Designing a minibinder against an extradiol dioxygenase

The surface covered by the binder was a patchwork of short helical stretches, strand residues and loops on an extradiol dioxygenase from Rhodobacterales. The binder was a 64-residue miniprotein with two helices.

Target sequence: MKATAEVKQALHAVALVVPDYDAAIAFYCGQLGWHLAEDIDQGHKRWVRILPPGATQGSLILAQASGPEQSAAIGNQFGGRVGLFLTTDDFARDHARMLAQGVHFEEAPRSEPYGTVAVWQDPFGNRWDLLEFTSA

Starting binder sequence: GSSYSSAEKDRLKAILKYFKRELKILRRLMKRNGSRGRATRKIIKRFIKAFKRFLKRHYKILNQ

The two are predicted to dock like this:
């Protein structure tokens, strides 16, 4: 018998710099149907965490930009690259739903060896892949 | 302060363009689908409030 100690870690959240908490909530939660997991008023800032539909991991913490450096990072915190990757269990369904919500897709869907993908933008210029991996 | 880089000003103008475009999209969605249009009214109000806060916060830069 081989008993292995199980290491448990997870990426809980990534901070996303946005121009306004409520603008981001309106887009991600209102238009895209993400879950507003936490919205806690801490006085001089808010703790706002959002999750993709059906997800239990891989959340965003919304960080409202403060000062010139953070303002310059809005839509640019990943150096102009696609920095965020949203997986789906049904690309065609979710791509169509996002188009119906007016989401800007930079390209038509592409078939790659690893799956179906298309680059899209949130209203603030953050670039995302919508991605469905190939199944076994 | 009142002294801003050209790059900061250009970024803020791009964000302003995104707010304007998003509001236009939301208004179109509201008109296209009657019942869904009513469902997005709260979203539009939230975006309008955020847009006004953005303009107020950056008024000096955007009007230089």
């Amino acid at each position: 018998m081989k008993a292995t100690a199980e290491v448990k870690q997870a990426l809980h959240a990534v901070a996303l710099v946005v121009p306004d908490y409520d603008a981001a909530i309106a887009f991600y939660c209102g238009q895209l149907g993400w879950h507003l997991a936490e919205d806690i008023d801490q006085g001089h800032k808010r703790w706002v965490r959002i999750l993709p539909p059906g997800a239990t991991q891989g959340s965003l913490i919304l960080a409202q930009a403060s000062g010139p450096e953070q303002s310059a990072a809005i839509g640019n915190q990943f150096g102009g690259r696609v920095g965020l990757f949203l997986t789906t269990d049904d690309f065609a369904r979710d791509h169509a739903r996002m188009l119906a919500q007016g989401v800007h897709f930079e390209e038509a869907p592409r078939s790659e060896p690893y799956g179906t993908v298309a680059v899209w933008q949130d209203p603030f210029g953050n670039r995302w892949d919508l991605l469905e991996f190939t199944s076994a | 302060g009142s002294s801003y880089s050209s790059a900061e000003k250009d970024r803020l103008k791009a964000i302003l363009k995104y707010f304007k475009r998003e509001l236009k999209i939301l208004r179109r969605l509201m008109k296209r689908n009657g019942s869904r249009g009513r469902a997005t009214r709260k979203i539009i109000k939230r975006f309008i409030k955020a847009f006004k806060r953005f303009l107020k916060r950056h008024y000096k830069i955007l009007n230089q």

On the target, the site took in the helix around A23 to Q31, the loop at P19 and D20, and the segments P68 to N76, A100 to G102 and Q121 to G125. All structures, and all verdicts on whether binding rose, fell or held, came from computation rather than measurement. Each step altered the working design, meaning the best so far. Replacements always refer to the binder, and the residues they contacted belong to the target.

Step 1. R53L, in the second helix, reduced predicted binding. Neither the starting design nor this variant could be placed reliably on the target, so no contacts explained the loss.

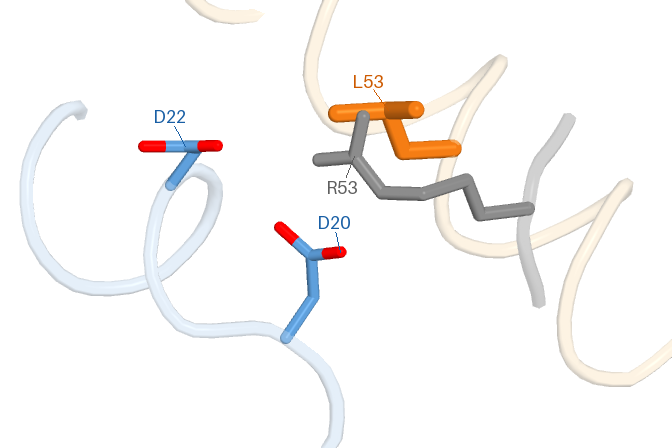
R53L near target D20 and D22, with the old side chain gray, the new one orange and target residues blue. Throughout, dashed lines are the polar contacts of just the one model drawn; only those that persist from model to model count as bonds in the text.

Step 2. Y18R, in the first helix, greatly improved predicted binding. The binder now took up a defined position, with R18 hydrogen-bonded to Q121 and lying against P123, F124 and G125. Arginine's flexible hydrocarbon stem and polar tip plausibly suited this turn better than a rigid ring. The variant became the working design.

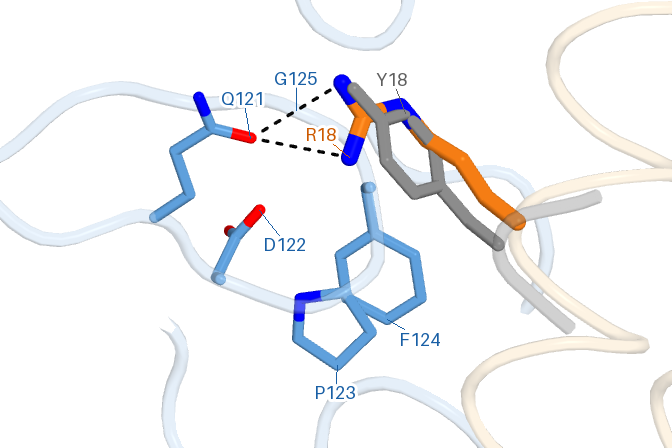
Y18R beside target Q121 to G125.

Step 3. R18Q was predicted to be strongly deleterious. The arrangement in which R18 met Q121 and the neighboring turn gave way to an uncertain one. Glutamine can also form hydrogen bonds, so that ability alone did not seem sufficient here.

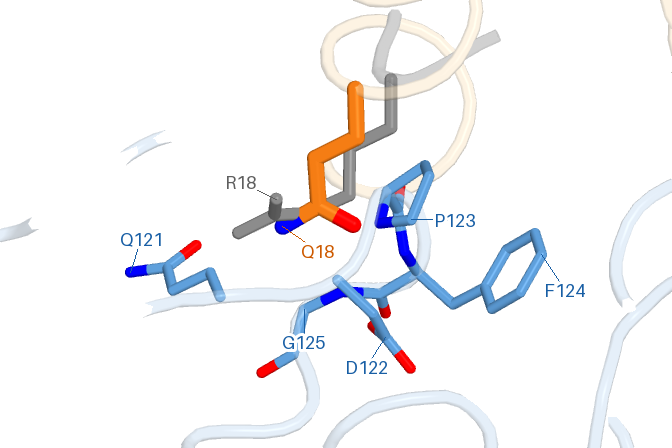
R18Q with target Q121 to G125.

Step 4. With L29F, predicted binding fell sharply. L29, late in the first helix, had rested against Q101, whereas the variant had no dependable placement. The larger, flat ring may have fitted poorly there.

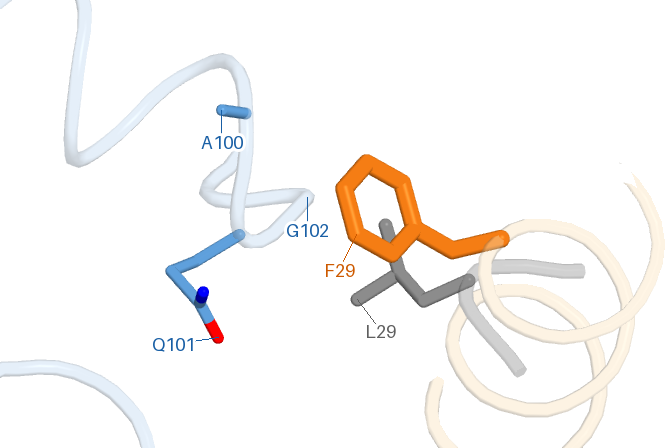
L29F, overlaid on the earlier design's pose, near target A100, Q101 and G102.

Step 5. L26S greatly reduced predicted binding. L26 of the first helix had leaned on Q31, and with serine the binder's position became unclear. A small polar residue removes nonpolar surface and favors helix formation less, either of which could have mattered.

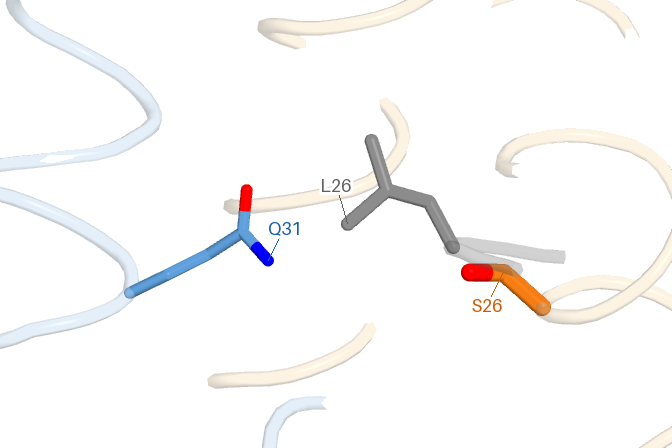
L26S, laid onto the earlier design's pose, beside target Q31.

Step 6. L12F was predicted to be highly deleterious. L12, in the first helix, had only grazed S71, yet phenylalanine left the complex poorly defined. There may have been little room for an aromatic ring.

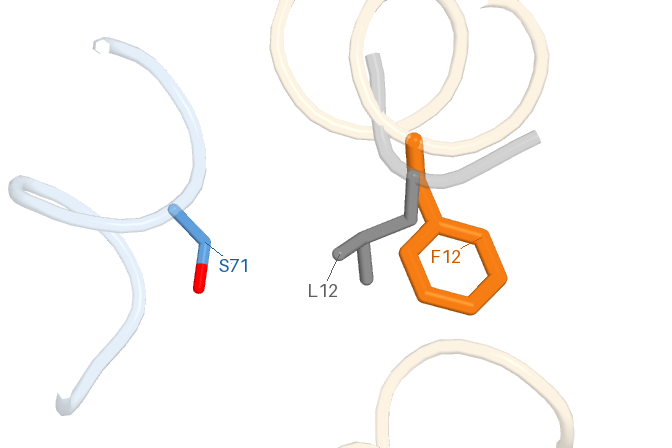
L12F next to target S71.

Step 7. L12I improved predicted binding. Where leucine had made marginal contact, isoleucine sat against S71. The two are the same size, so the gain probably came from shape, with branching nearer the backbone. I12 joined the working design.

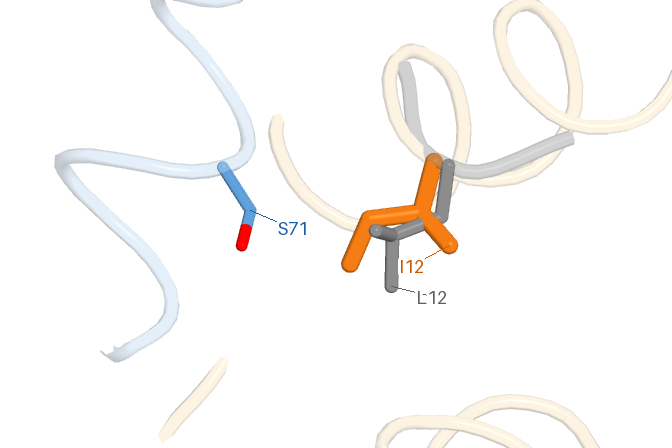
L12I next to target S71.

Step 8. For F47A, predicted binding was much reduced. From the second helix, F47 had covered A23, A26, F27 and P123, a nonpolar patch spanning a helix and a turn. The variant found no convincing position, presumably because a methyl group could not fill that space.

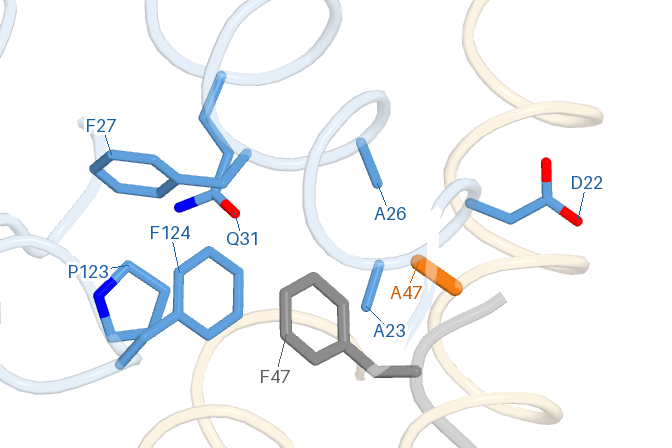
F47A amid target A23, A26, F27, P123 and their neighbors.

Step 9. E8L/E22F/L29R/F54K was predicted to be strongly deleterious. E8 had touched P68 and A72, E22 had hydrogen-bonded to Q31 and met P123, L29 had met Q101, and F54 had covered P19 and I74. No reliable complex remained. Putting charges at formerly nonpolar contacts may have hurt, but no replacement was isolated.

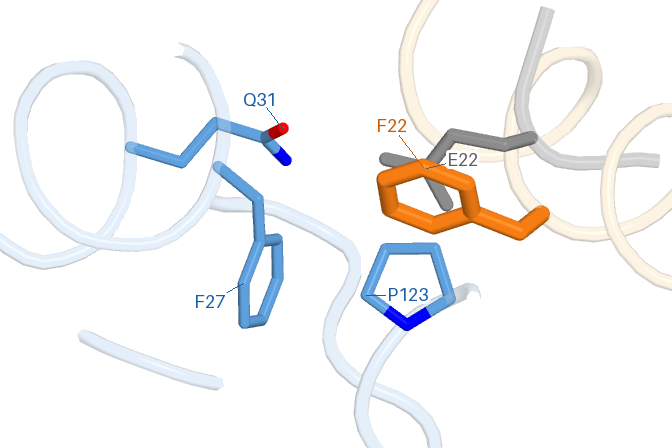
E22F, overlaid on the earlier design's pose, with target F27, Q31 and P123.

Step 10. I15V/R18K/I25M/R53Y cut predicted binding severely. Beforehand, I15 had lain against P19 and I74, R18 had bonded to Q121, I25 had met G102, and R53 had formed salt bridges with D20 and D22. The variant's placement was uncertain. Tyrosine cannot pair charges with those aspartates, though any of the four replacements could have contributed.

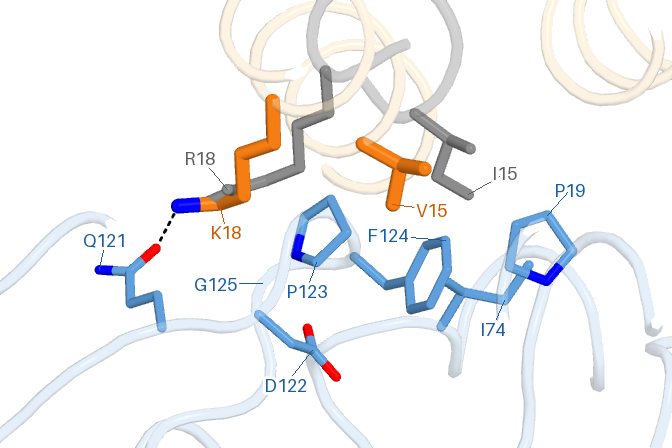
R18K and I15V with target P19, I74 and Q121 to G125.

Step 11. R46T, in the second helix, was predicted to be beneficial. Arginine had contacted A26, while the compact threonine met both A26 and target D22, perhaps by seating more closely against that helix. The gain came even though binder L26 lost its packing with Q31, and binder A50 with A23. T46 was carried forward.

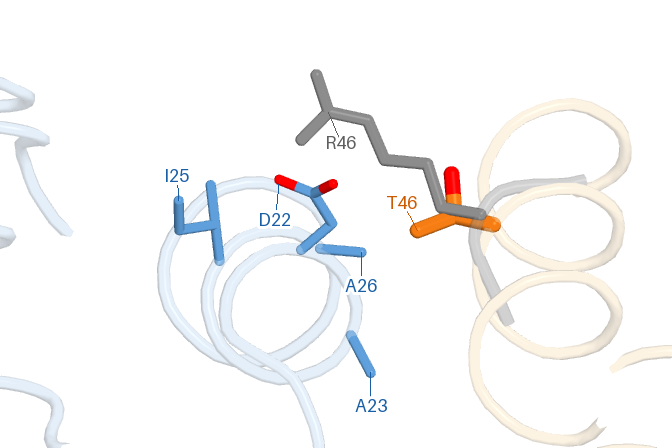
R46T beside target D22, A23, I25 and A26.

Step 12. Under R18E/T46Y/F47I/R53N, predicted binding dropped steeply. The binder could no longer be positioned with confidence, leaving no support for R18's bond to Q121, T46's contact with D22 and A26, F47's nonpolar patch or R53's salt bridges. Charge and shape changed together, so the cause could not be singled out.

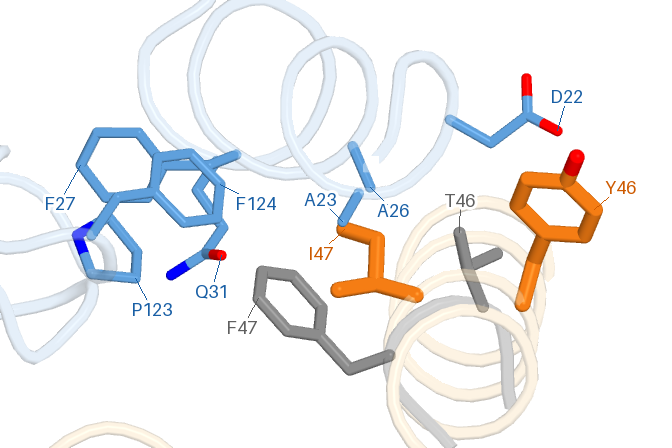
T46Y and F47I, laid onto the earlier design's pose, near target D22, A23, A26, F27 and P123.

Step 13. E22K/L29F/F47A/R53Q greatly reduced predicted binding. The old side chains had engaged P123, Q101, the patch around A23, and the D20 and D22 pair, respectively, and the variant had no settled position. L29F and F47A had each been damaging alone, so little could be learned about the other two.

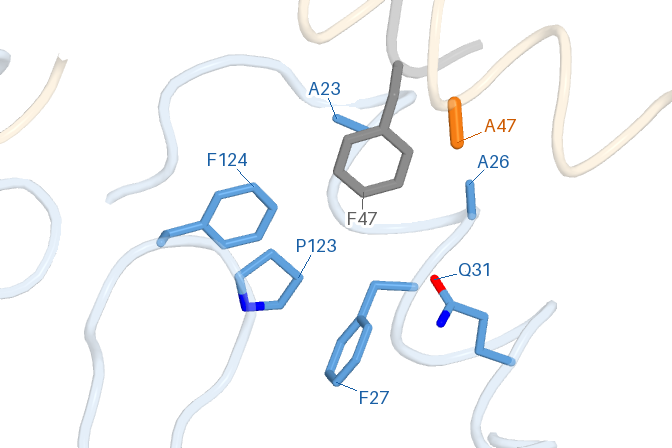
F47A, overlaid on the earlier design's pose, with target A23, A26, F27, P123 and their neighbors.

Step 14. E8I/I15M/E22Q/R32K, all in the first helix, improved predicted binding. I8 kept the contacts with P68 and A72 and added E69, where removing a like charge may have helped. M15 kept P19 and exchanged I74 for F124. Q22 stayed against P123 and restored a hydrogen bond to Q31 that E22 had by then lost. Position 32 made no lasting contact either way. Elsewhere, binder I12 reached P68, F47 reached F124 and H58 reached S71. Credit could not be divided, and all four entered the working design.

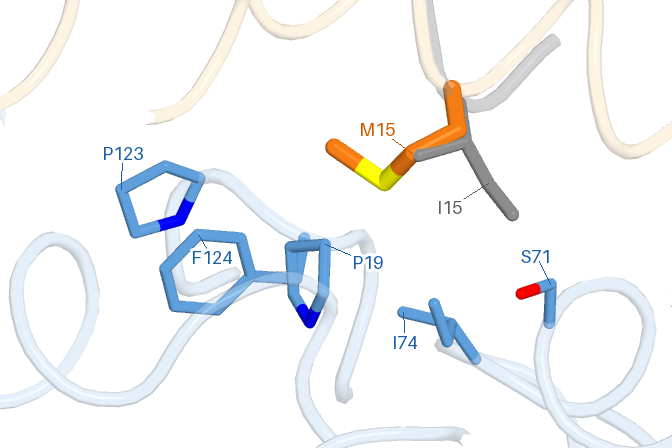
I15M with target P19, S71, I74, P123 and F124.

Step 15. R11L/L26A/T46I/I61L was predicted to be markedly deleterious. R11 had hydrogen-bonded to the backbone of A72 and I74 and touched N76, whereas leucine could only rest against S71 and I74. Position 26 lost its faint contact with Q31, I46 kept threonine's partners, and L61 met G67 and P68, the latter only brushed before. Binder I8 lost A72, and I12 lost P68 and S71. The missing backbone bonds were a plausible cause, untested alone.

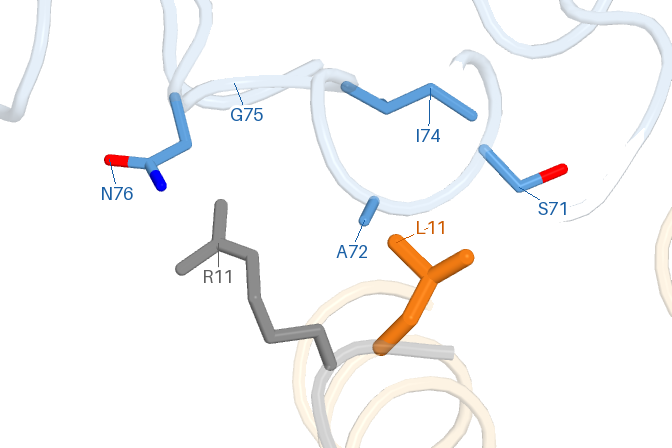
R11L beside target S71, A72, I74, G75 and N76.

Step 16. T40F left predicted binding essentially unchanged. T40, in the second helix, had no steady partner, and phenylalanine reached Q101. However, binder Q22 lost its bond to Q31, and binder I43 parted from A26 and G30. Gains and losses apparently canceled, and T40 was retained.

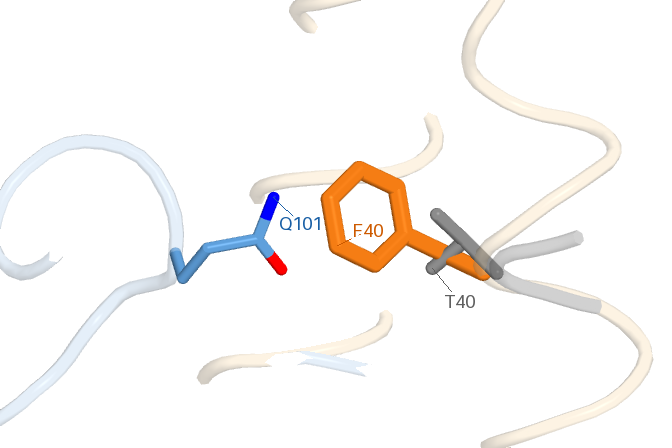
T40F near target Q101.

Step 17. R18L was predicted to be about neutral. Leucine kept the contact with F124 but gave up G125 and the hydrogen bond to Q121. That bond was therefore dispensable in this working design. Nonaromatic hydrocarbon against F124 may be what arginine and leucine shared, although glutamine was tested in an earlier background. R18 stayed.

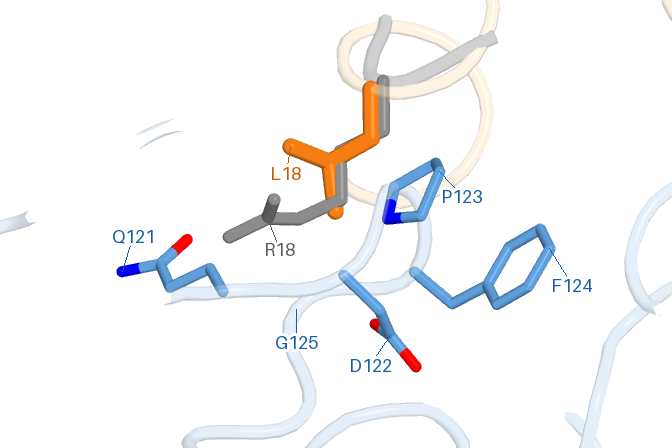
R18L with target Q121 to G125.

Step 18. With F47D, predicted binding was greatly reduced. The ring had nestled against A23, P123 and F124, and without it the complex was ill-defined. As with alanine, nonpolar bulk was lost, and burying a charge probably added to the cost.

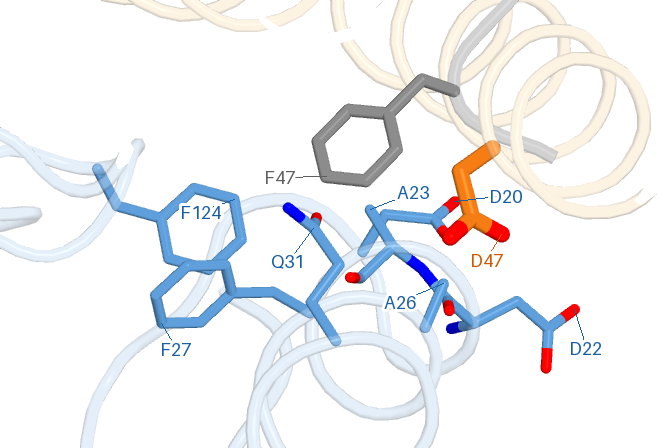
F47D, laid onto the earlier design's pose, among target D20, D22, A23, F27 and F124.

Step 19. R11V/R18F/I25Y/R36N was predicted to be strongly deleterious. R11 had bonded to the backbone of A72 and I74, R18 to Q121, I25 had met G102, and R36 had skimmed Q101. No trustworthy placement survived. Lost hydrogen bonds or crowding by the new rings could have been responsible.

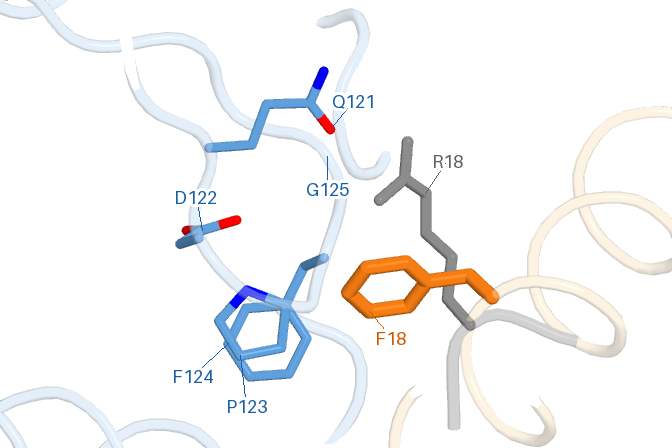
R18F, overlaid on the earlier design's pose, beside target Q121 to G125.

The best design overall came from step 14 and carried E8I/L12I/I15M/Y18R/E22Q/R32K/R46T. Its predicted binding was far better than that of the start, and its interface was modelled with confidence.

Final binder sequence: GSSYSSAIKDRIKAMLKRFKRQLKILRRLMKKNGSRGRATRKIIKTFIKAFKRFLKRHYKILNQ

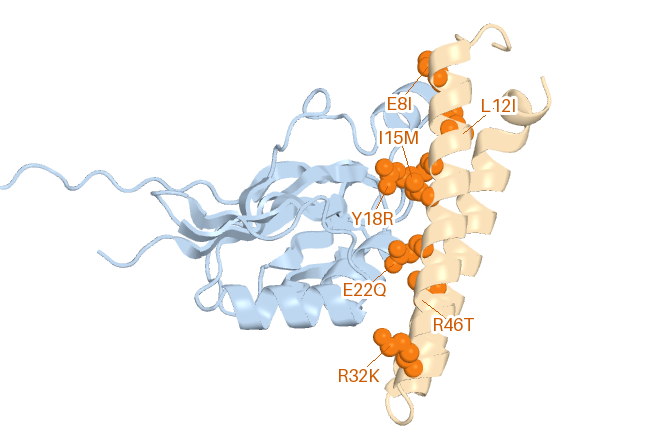
The final complex, with the target pale blue, the binder pale orange and side chains that differ from the start as orange spheres.

Against this target, the predictions favored a nonpolar center: binder F47 against A23, P123 and F124, with M15, F19 and F54 around target P19. At binder position 18 they favored arginine, with leucine comparable late in the run. They preferred isoleucine at 12, threonine over arginine at 46, and the original leucines at 26 and 29.

Polar contacts ringed that center in the model, although their individual worth was less certain. Binder R11 bonded to the backbone of A72 and I74, Q22 to Q31, R57 to the backbone of P19 and H58 to S71, while R53 paired with D20 and D22.

The predictions disfavored small or charged residues at binder position 47, phenylalanine at 12 or 29, serine at 26, and glutamine or tyrosine at 18. Every variant that replaced R11 or R53 also fared worse, though mostly alongside other replacements.